The target is a DUF1877 domain-containing protein from Fusobacterium nucleatum.

Target sequence: MGMYGSYISLEKKELEKLLNGNKDFDDIESVETLDIDKSWQAIQYLLGGDICEIEGPLGYVVPMLVENAIDCDSEFGVFYITTEQIKEAYDALFPLTKEDLLEKYNFSEMLEDEVYPIVEDDDEKEFFDYIYSYLLEIKEFYKKNIEKELAILFYIS

The site is built mostly from loops and mixes hydrophobic side chains with acidic ones. A helical minibinder of 63 residues lies across it.

Starting binder: MNMGQMVQIIIEEIDQIVDNGYSFDELVEIVEGLIDRLAPDFSEEAQDLILSYGKEYIKRRLQ

Folding the sequences together gives this model.
């Protein structure tokens, strides 16, 4: 009963096979995975990125860019980002403190805008800590994949 | 067609009409109509997400 965000990392050559139509998404060889539960839309909202526009490197943190969509039979889509895009996202995330993000955080506006998965009964402080903890996991995952020069796919399931 | 492609269509439509004097509620109705016409076979969850992204974009454009 939920929509879960998932990242998988893969070799650049494996991504090329996928993009060239030489491999299906179901057959790719992944390196590492990260699951971020239901936090993906709230993280997007907190960072101020639009899902269909590259307004800056923070849009690569929960990447759903139409230009990077993989051709596959998925209602929510599968999206890739390159090692360079991962690095841009990481460099933009690195200087943002918890305090910086808390200052941007607006629980009532998220409720008004119906940001998944927030509900009126959520505790405002606990919900921030929930999404912030997953943002830290994304940051660490991106760091690892930059070091290994890997690409990433993101999808909701 | 996936959810991201539908959201892009909605964003592009809003961009074309946002300066025409529509209210927030009127733009939401236009978005709902687009979803009903172009994405009726999407799951309820996907349609709700598309609408959520549409509302967020409308809000930013209207200030």
């Amino acid at each position: 009963m939920g929509m879960y965000g998932s990242y998988i990392s893969l070799e650049k050559k494996e991504l090329e096979k996928l993009l060239n139509g030489n491999k299906d998404f179901d057959d790719i060889e992944s390196v590492e995975t990260l699951d971020i539960d239901k936090s993906w839309q709230a993280i997007q909202y907190l960072l101020g990125g639009d899902i269909c526009e590259i307004e800056g490197p923070l849009g690569y943190v929960v990447p759903m860019l139409v230009e990077n969509a993989i051709d596959c039979d998925s209602e929510f889509g599968v999206f890739y980002i390159t090692t360079e895009q991962i690095k841009e996202a990481y460099d933009a995330l690195f200087p943002l403190t918890k305090e910086d993000l808390l200052e941007k955080y607006n629980f009532s506006e998220m409720l008004e805008d119906e940001v998944y998965p927030i509900v009126e009964d959520d505790d405002e402080k606990e919900f921030f800590d929930y999404i912030y903890s997953y943002l830290l996991e994304i940051k660490e995952f991106y760091k690892k994949n930059i070091e290994k020069e890997l690409a990433i796919l993101f999808y909701i399931s | 067609m996936n959810m991201g492609q539908m959201v892009q269509i909605i964003i592009e439509e809003i961009d074309q009409i946002v300066d025409n004097g529509y209210s927030f509620d009127e733009l939401v109705e236009i978005v709902e109509g687009l979803i009903d016409r172009l994405a009726p076979d999407f799951s309820e969850e996907a349609q709700d997400l598309i609408l959520s992204y549409g509302k967020e974009y409308i809000k930013r454009r209207l200030q």

All structures and effects described here are computer predictions, and none has been checked in the laboratory. Each candidate makes one or two swaps in the current lead, the best binder so far, and is compared with it.

Problem: In the binder's first helix, Met3 rests on target Phe76 and forms a backbone hydrogen bond with Glu75. In its third helix, Ser52 hydrogen-bonds to target Gln41 and Asp113. What happens with valine in place of Met3 and threonine in place of Ser52?

Solution: The ranking hardly moves, so the starting binder remains the lead. Valine keeps methionine's contacts, while threonine loses serine's hydrogen bonds, which suggests that those bonds contribute little.

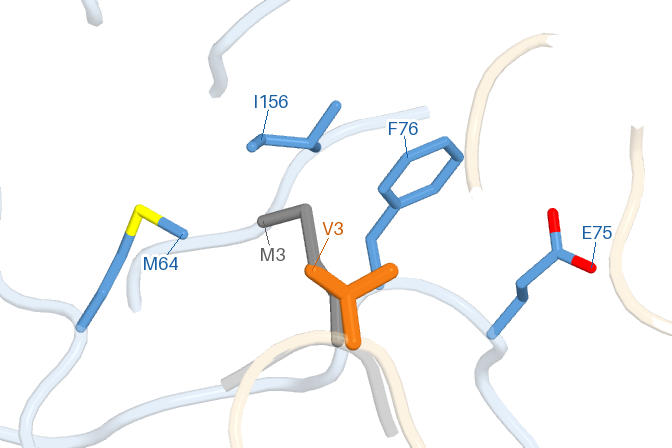
Valine in place of binder Met3 near target Glu75 and Phe76, with the old side chain gray, the new one orange and target residues blue. Throughout, dashed lines are the polar contacts of just the one model drawn; the text goes by what most predictions agree on, which may be fewer bonds.

Problem: Binder Asn2, in the opening loop, touches target Gly77, and binder Gln5 grazes target Val66. What comes of serine in place of Asn2 and isoleucine in place of Gln5?

Solution: This candidate ranks level with the lead. Serine only brushes target Ser74 and Glu75, and isoleucine finds no lasting partner, so its hydrophobic surface probably goes unused.

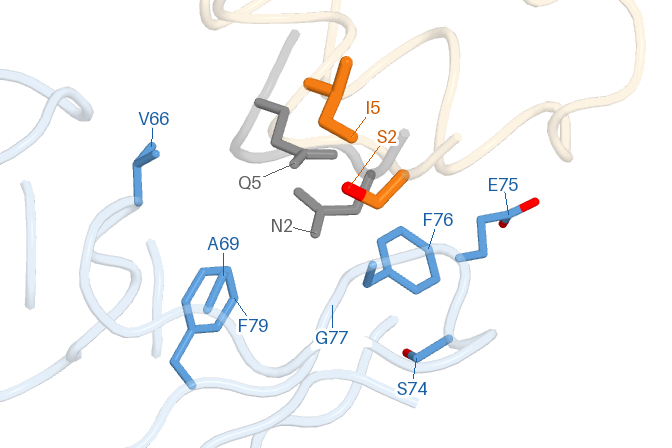
Serine and isoleucine at binder positions 2 and 5, near target Val66, Ser74 and Gly77.

Problem: Binder Gln8, in the first helix, lies against target Cys52 and Val66. How does phenylalanine in place of Gln8 fare?

Solution: Predicted affinity is about the same. The ring meets the same residues, apparently with no advantage over glutamine.

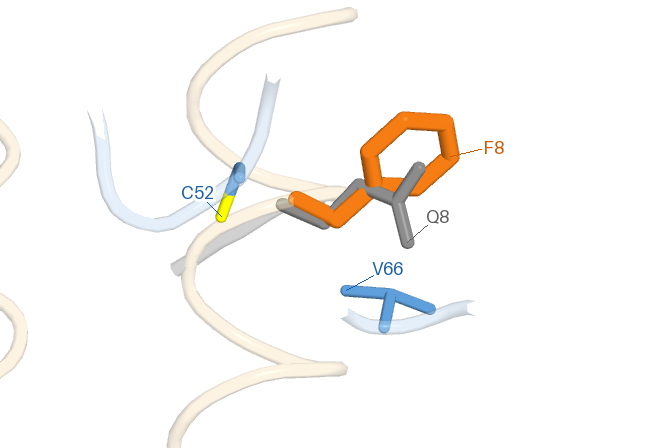
Phenylalanine in place of binder Gln8, beside target Cys52 and Val66.

Problem: Binder Phe42, in a loop, leans on target Glu75. Binder Arg60, in the third helix, forms a salt bridge with target Asp50 and a hydrogen bond with the Gly48 backbone. What about lysine in place of Phe42 and glutamate in place of Arg60?

Solution: The candidate ranks lower and cannot be placed reliably on the target. Glutamate may be repelled by target Asp50, though losing the ring could also matter.

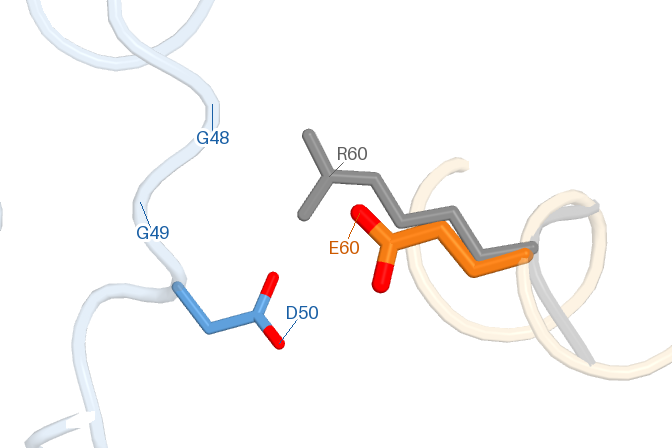
Glutamate in place of binder Arg60, overlaid on the lead's pose near target Gly48 and Asp50.

Problem: Binder Ser43 hydrogen-bonds to target Glu75 through backbone and side chain, and binder Glu45 touches target Met3. What follows from proline in place of Ser43 and tyrosine in place of Glu45?

Solution: The pair underperforms badly in silico, leaving the binding geometry uncertain. Proline has neither an amide hydrogen nor a hydroxyl to offer target Glu75, a plausible cause that cannot be separated from tyrosine's effect.

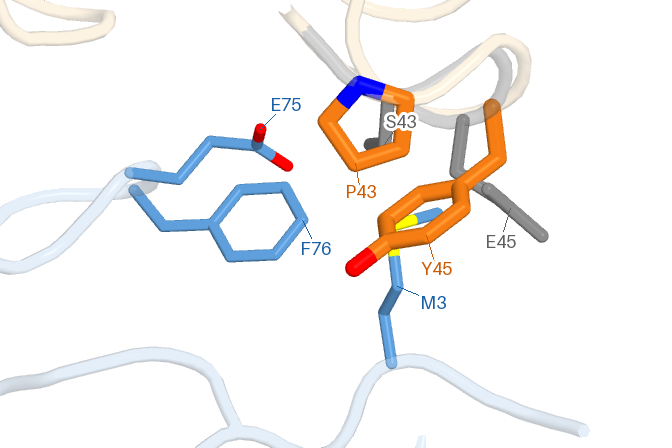
Proline and tyrosine at binder positions 43 and 45, overlaid on the lead's pose near target Met3, Glu75 and Phe76.

Problem: Binder Leu49, in the third helix, nestles among target Met3, Trp40 and Phe76. What is the effect of valine in place of Leu49, with glycine in place of Phe42, the ring beside target Glu75?

Solution: A weaker binder is expected, and no dependable pose emerges. Valine may be too short for this hydrophobic patch, and glycine may loosen the loop.

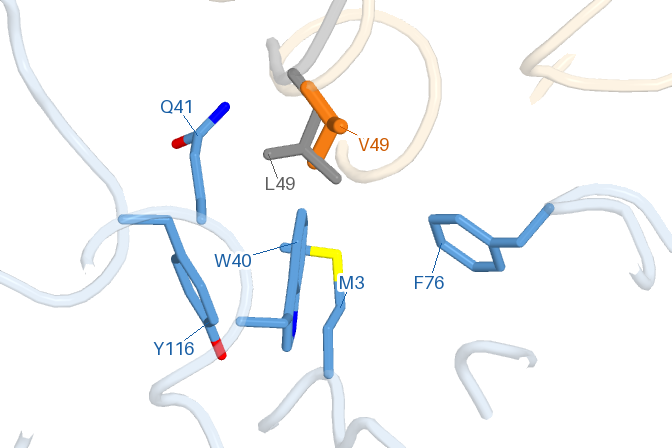
Valine in place of binder Leu49, near target Met3, Trp40 and Phe76.

Problem: Binder Gly4, in the first helix, scarcely reaches target Cys52 and Val66. What does valine in place of Gly4 do?

Solution: It ranks far higher and becomes the current lead. Valine settles against target Ile51, Met64 and Phe79. As the only swap it earns the credit, probably because it covers a hydrophobic patch that glycine, lacking a side chain, leaves open.

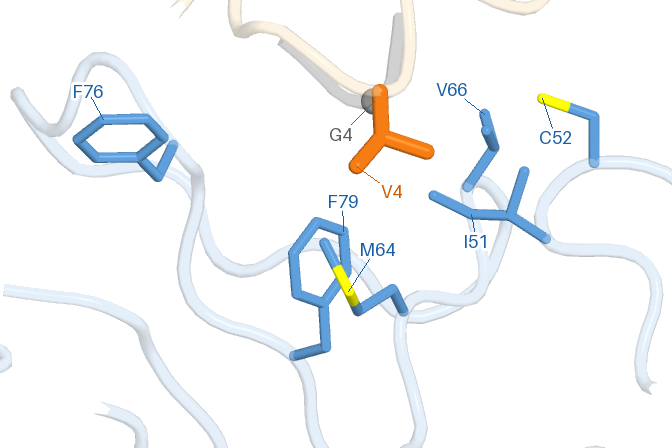
Valine in place of binder Gly4, among target Ile51, Met64 and Phe79.

Problem: Binder Val4 now occupies that patch, and Asn2 still touches target Gly77. How do histidine in place of Asn2 and leucine in place of Val4 compare?

Solution: They rank about even with the lead, which stays. Histidine adds contact with target Phe79, and leucine meets target Met64, Val66 and Phe79. The patch seems to accept more than one aliphatic shape.

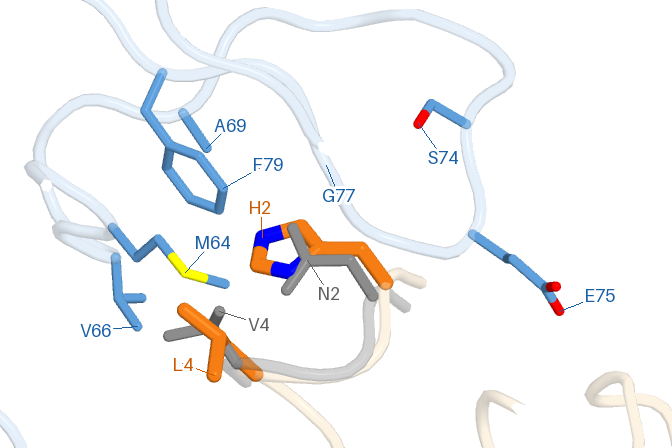
Histidine and leucine at binder positions 2 and 4, near target Met64, Val66, Gly77 and Phe79.

Problem: Binder Ile58 has no regular target partner, whereas Arg60 pairs with target Asp50. What results from valine in place of Ile58 and lysine in place of Arg60?

Solution: Little change in affinity is expected. Valine stays off the target, and lysine only skims Asp50. A positive charge near that acid may suffice without a firm salt bridge.

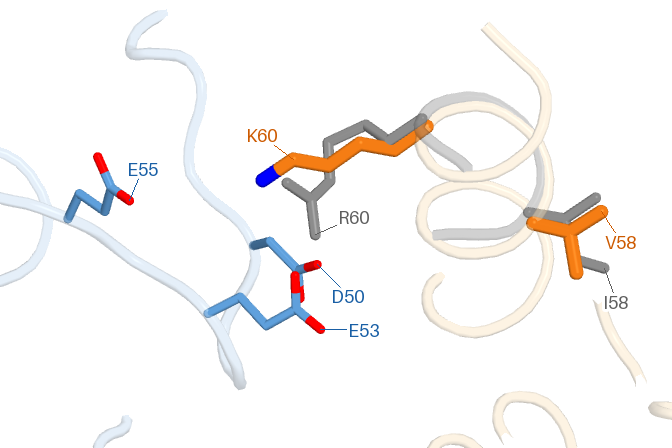
Valine and lysine at binder positions 58 and 60, with target Asp50, Glu53 and Glu55.

Problem: In the binder's third helix, Ala46 touches target Glu75, while Tyr53 lies against target Gln41, Gln44 and Ile51 and hydrogen-bonds to Gln44. What happens with glycine in place of both Ala46 and Tyr53?

Solution: The candidate underperforms in silico. Each glycine keeps only faint contact with the target. Lost packing and a more flexible helix could both contribute.

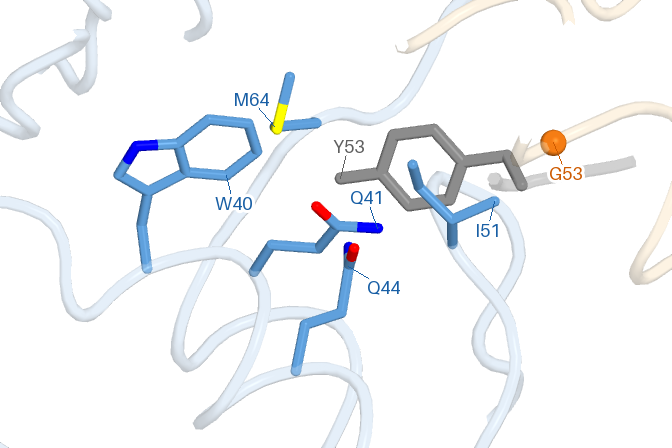
Glycine in place of binder Tyr53, near target Gln41, Gln44 and Ile51.

Problem: Binder Glu56, in the third helix, rests on target Tyr45, and binder Asn2 on target Gly77. Where do serine in place of Asn2 and valine in place of Glu56 rank?

Solution: They roughly tie with the current lead. Serine makes glancing contacts along the target loop, while valine keeps target Tyr45 and adds Asp113. The effects may be small, or may cancel.

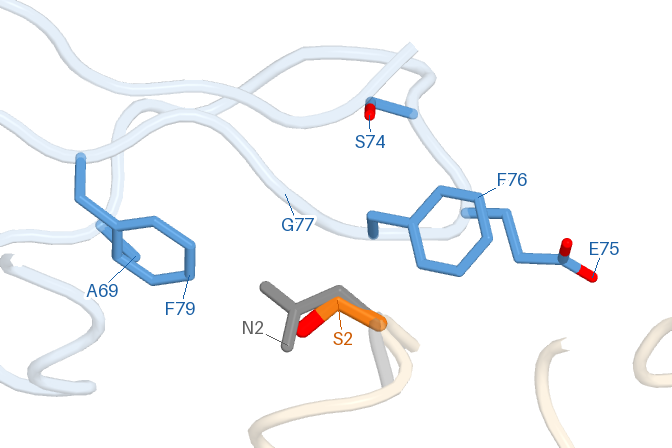
Serine in place of binder Asn2, beside the target loop from Ser74 to Gly77.

Problem: Binder Tyr53 spans target Gln41, Gln44 and Ile51, and binder Arg60 bridges to target Asp50. What about leucine in place of Tyr53 and aspartate in place of Arg60?

Solution: These swaps are expected to reduce affinity sharply. Leucine retains only target Ile51, and aspartate loses touch with the target. Less packing and an acid facing an acidic loop are both plausible causes.

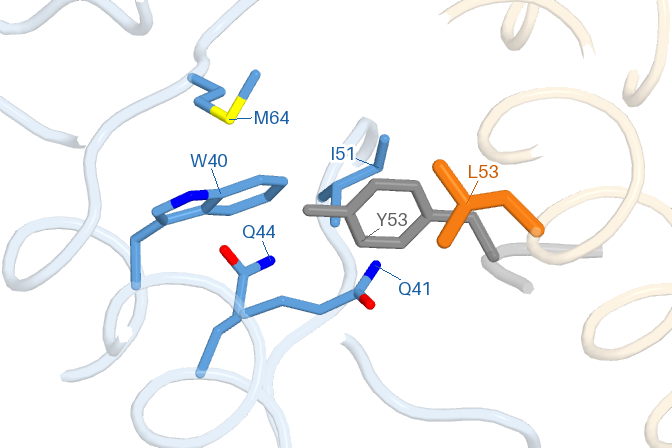
Leucine in place of binder Tyr53, near target Gln41, Gln44 and Ile51.

Problem: Binder Asn2 meets target Gly77, and binder Ser52 hydrogen-bonds to target Gln41 and the backbones of Asp113 and Glu114. How do phenylalanine in place of Asn2 and glutamine in place of Ser52 fare?

Solution: The ranking is essentially unchanged. The ring extends along target Ala69 to Cys72, while glutamine bonds to target Gln41 and Glu114 and touches Ile51. Losses elsewhere, including binder Val4's contact with target Ile51, may offset the additions.

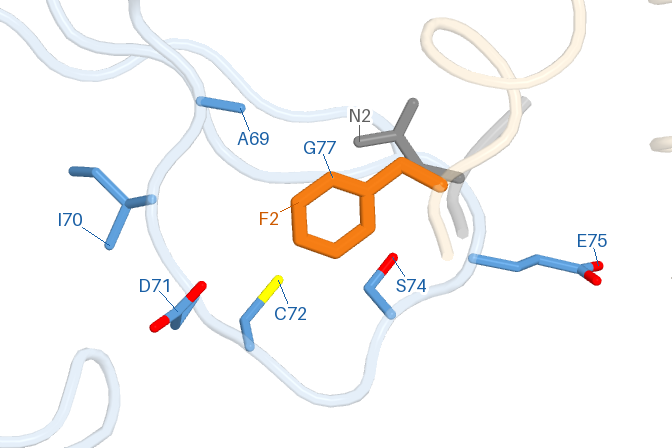
Phenylalanine in place of binder Asn2, near target Ala69 to Cys72 and Gly77.

Problem: Binder Val4 sits on target Ile51, Met64 and Phe79, and binder Ala46 on target Glu75. What comes of isoleucine in place of both Val4 and Ala46?

Solution: This candidate ranks far lower. Binder Ile4 meets target Met64, Val66 and Phe79, and Ile46 still touches target Glu75, so the contacts do not explain the drop. Since leucine at position 4 is tolerated with the same partners, a bulky, branched residue at 46 is the likelier cause.

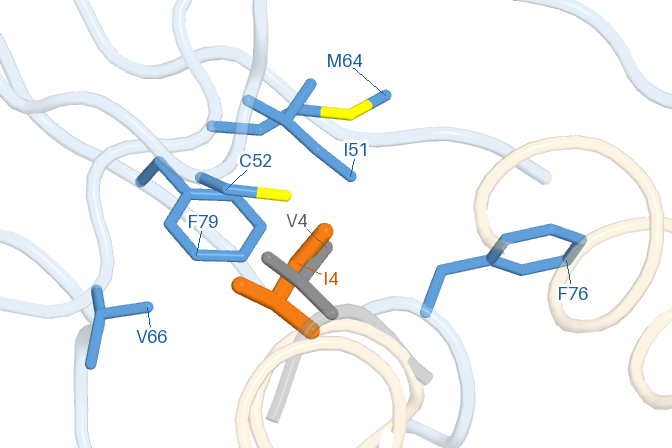
Isoleucine in place of binder Val4, among target Met64, Val66 and Phe79.

Problem: Binder Phe42 and Ala46 both press on target Glu75. What follows from valine in place of Phe42 and serine in place of Ala46?

Solution: The result is expected to be a weaker binder. Serine gains a hydrogen bond to target Glu75, but valine hardly reaches that residue. The new bond may not repay the lost nonpolar packing.

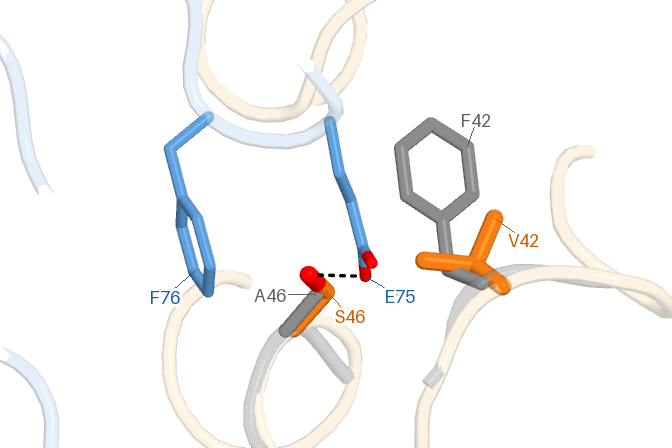
Valine and serine at binder positions 42 and 46, beside target Glu75 and Phe76.

Problem: In the current lead, neither Asp15 in the first helix nor Phe24 in the second keeps contact with the target. What is the effect of arginine in place of Asp15 and lysine in place of Phe24?

Solution: The pair outperforms the lead in silico, and both swaps carry forward. Lysine forms a salt bridge with target Glu112, and arginine just reaches target Glu53. Added positive charge probably suits this acidic surface, though neither swap is tested alone.

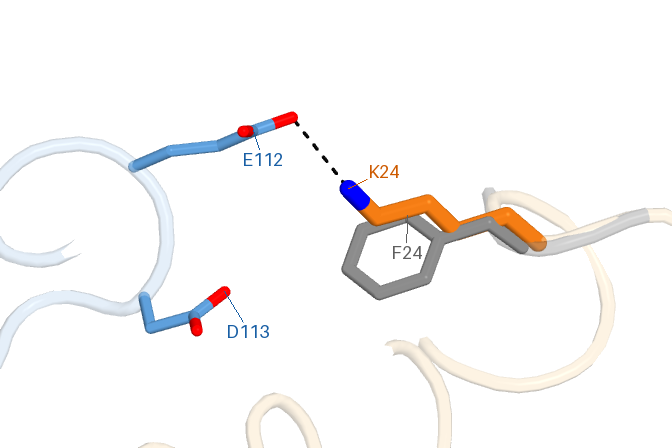
Lysine in place of binder Phe24, near target Glu112 and Asp113.

Problem: Binder Met3 contacts target Glu75 and Phe76, while binder Glu56 now hydrogen-bonds to target Gln41 and touches Tyr45 and Asp113. What happens with valine in place of Met3 and alanine in place of Glu56?

Solution: Together they are expected to enhance affinity, making this the current lead. Valine preserves methionine's contacts, and alanine meets target Ile51. The pose shifts, bringing binder Arg60 to target Cys52 and the Glu53 backbone, while binder Lys24 loses its salt bridge. Removing an acid may help, but the earlier candidate with valine at 56 only ties, so alanine's small size or the changed background may also matter.

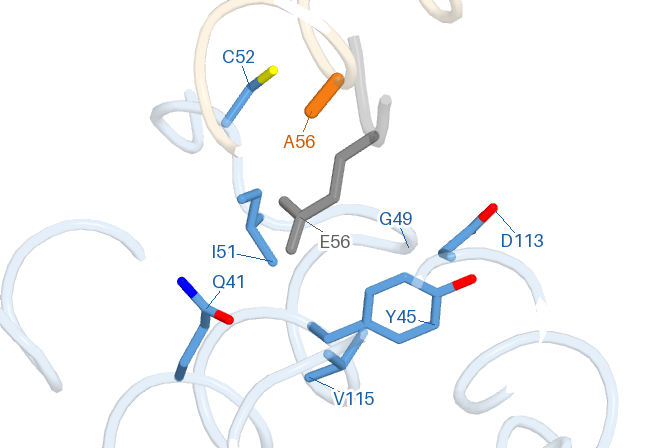
Alanine in place of binder Glu56, near target Gln41, Tyr45, Ile51 and Asp113.

Problem: Binder Phe42 adjoins target Glu75, and binder Glu45 lies on target Met3 and Phe76. How do aspartate in place of Phe42 and glycine in place of Glu45 compare?

Solution: They rank lower. Aspartate puts a negative charge beside target Glu75, glycine only grazes target Met3, and the binder shifts. Repulsion and lost packing may each play a part.

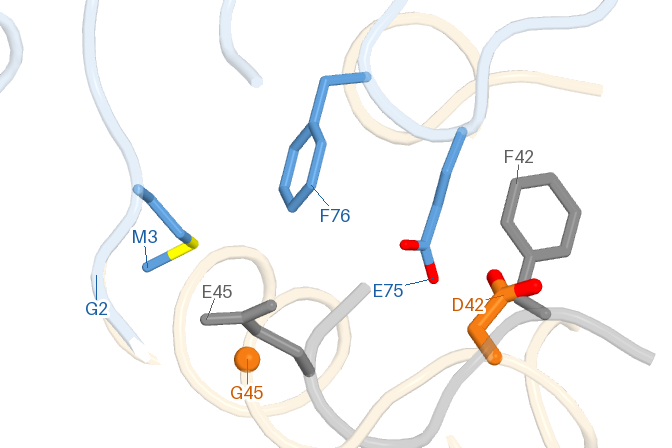
Aspartate and glycine at binder positions 42 and 45, near target Met3, Glu75 and Phe76.

Problem: Binder Ser43 still holds target Glu75 through backbone and side-chain hydrogen bonds. What does histidine in place of Ser43 do?

Solution: Predicted affinity holds steady, and the lead is retained. Histidine keeps that bonding pattern and also rests against target Glu75, suggesting that hydrogen bonding matters more here than size.

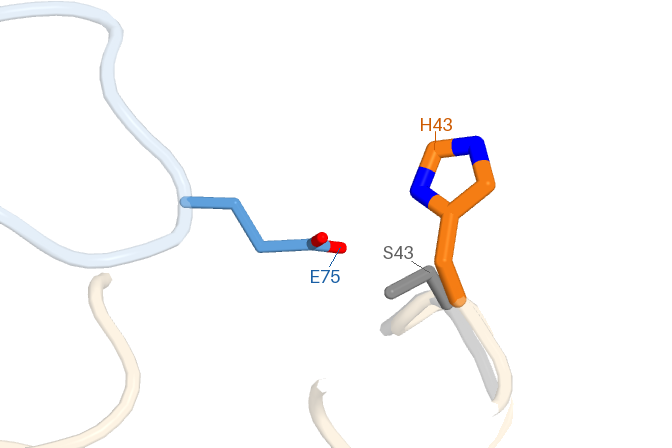
Histidine in place of binder Ser43, beside target Glu75.

The best design overall ranks far higher than the start, and its interface is predicted with confidence. It carries valine in place of both Met3 and Gly4, arginine in place of Asp15, lysine in place of Phe24 and alanine in place of Glu56.

Final binder: MNVVQMVQIIIEEIRQIVDNGYSKDELVEIVEGLIDRLAPDFSEEAQDLILSYGKAYIKRRLQ

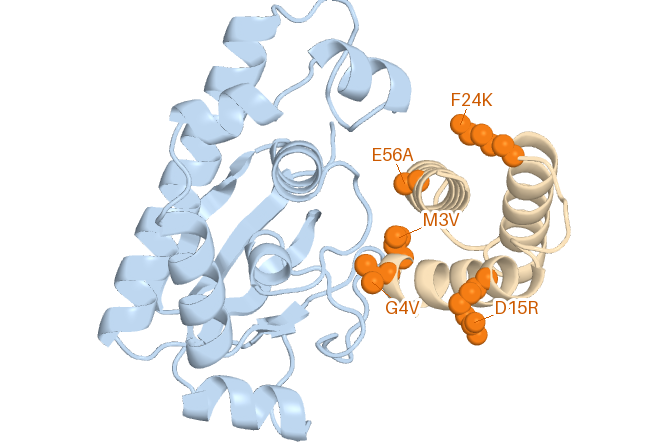
The whole final complex, with the target pale blue, the binder pale orange and side chains that differ from the start as orange spheres.

The predictions most clearly favor an aliphatic side chain, valine or leucine, at binder position 4, against target Met64 and Phe79. Around target Glu75 and Phe76, they favor a binder with phenylalanine at 42, a hydrogen-bond donor at 43, glutamate at 45 and a small alanine at 46. Further along, they favor binder Leu49 against target Trp40, binder Tyr53 and Ala56 against target Ile51, and arginine or lysine at 60 near target Asp50. Extra positive charge toward the target's acids also appears useful, while binder positions 2, 3, 5, 8 and 52 tolerate the alternatives tried.

The predictions disfavor acids at binder positions 42 and 60, proline at 43, bulk at 46, and smaller side chains at 42, 49 and 53. These cautions all come from paired swaps, so each position's share remains an inference.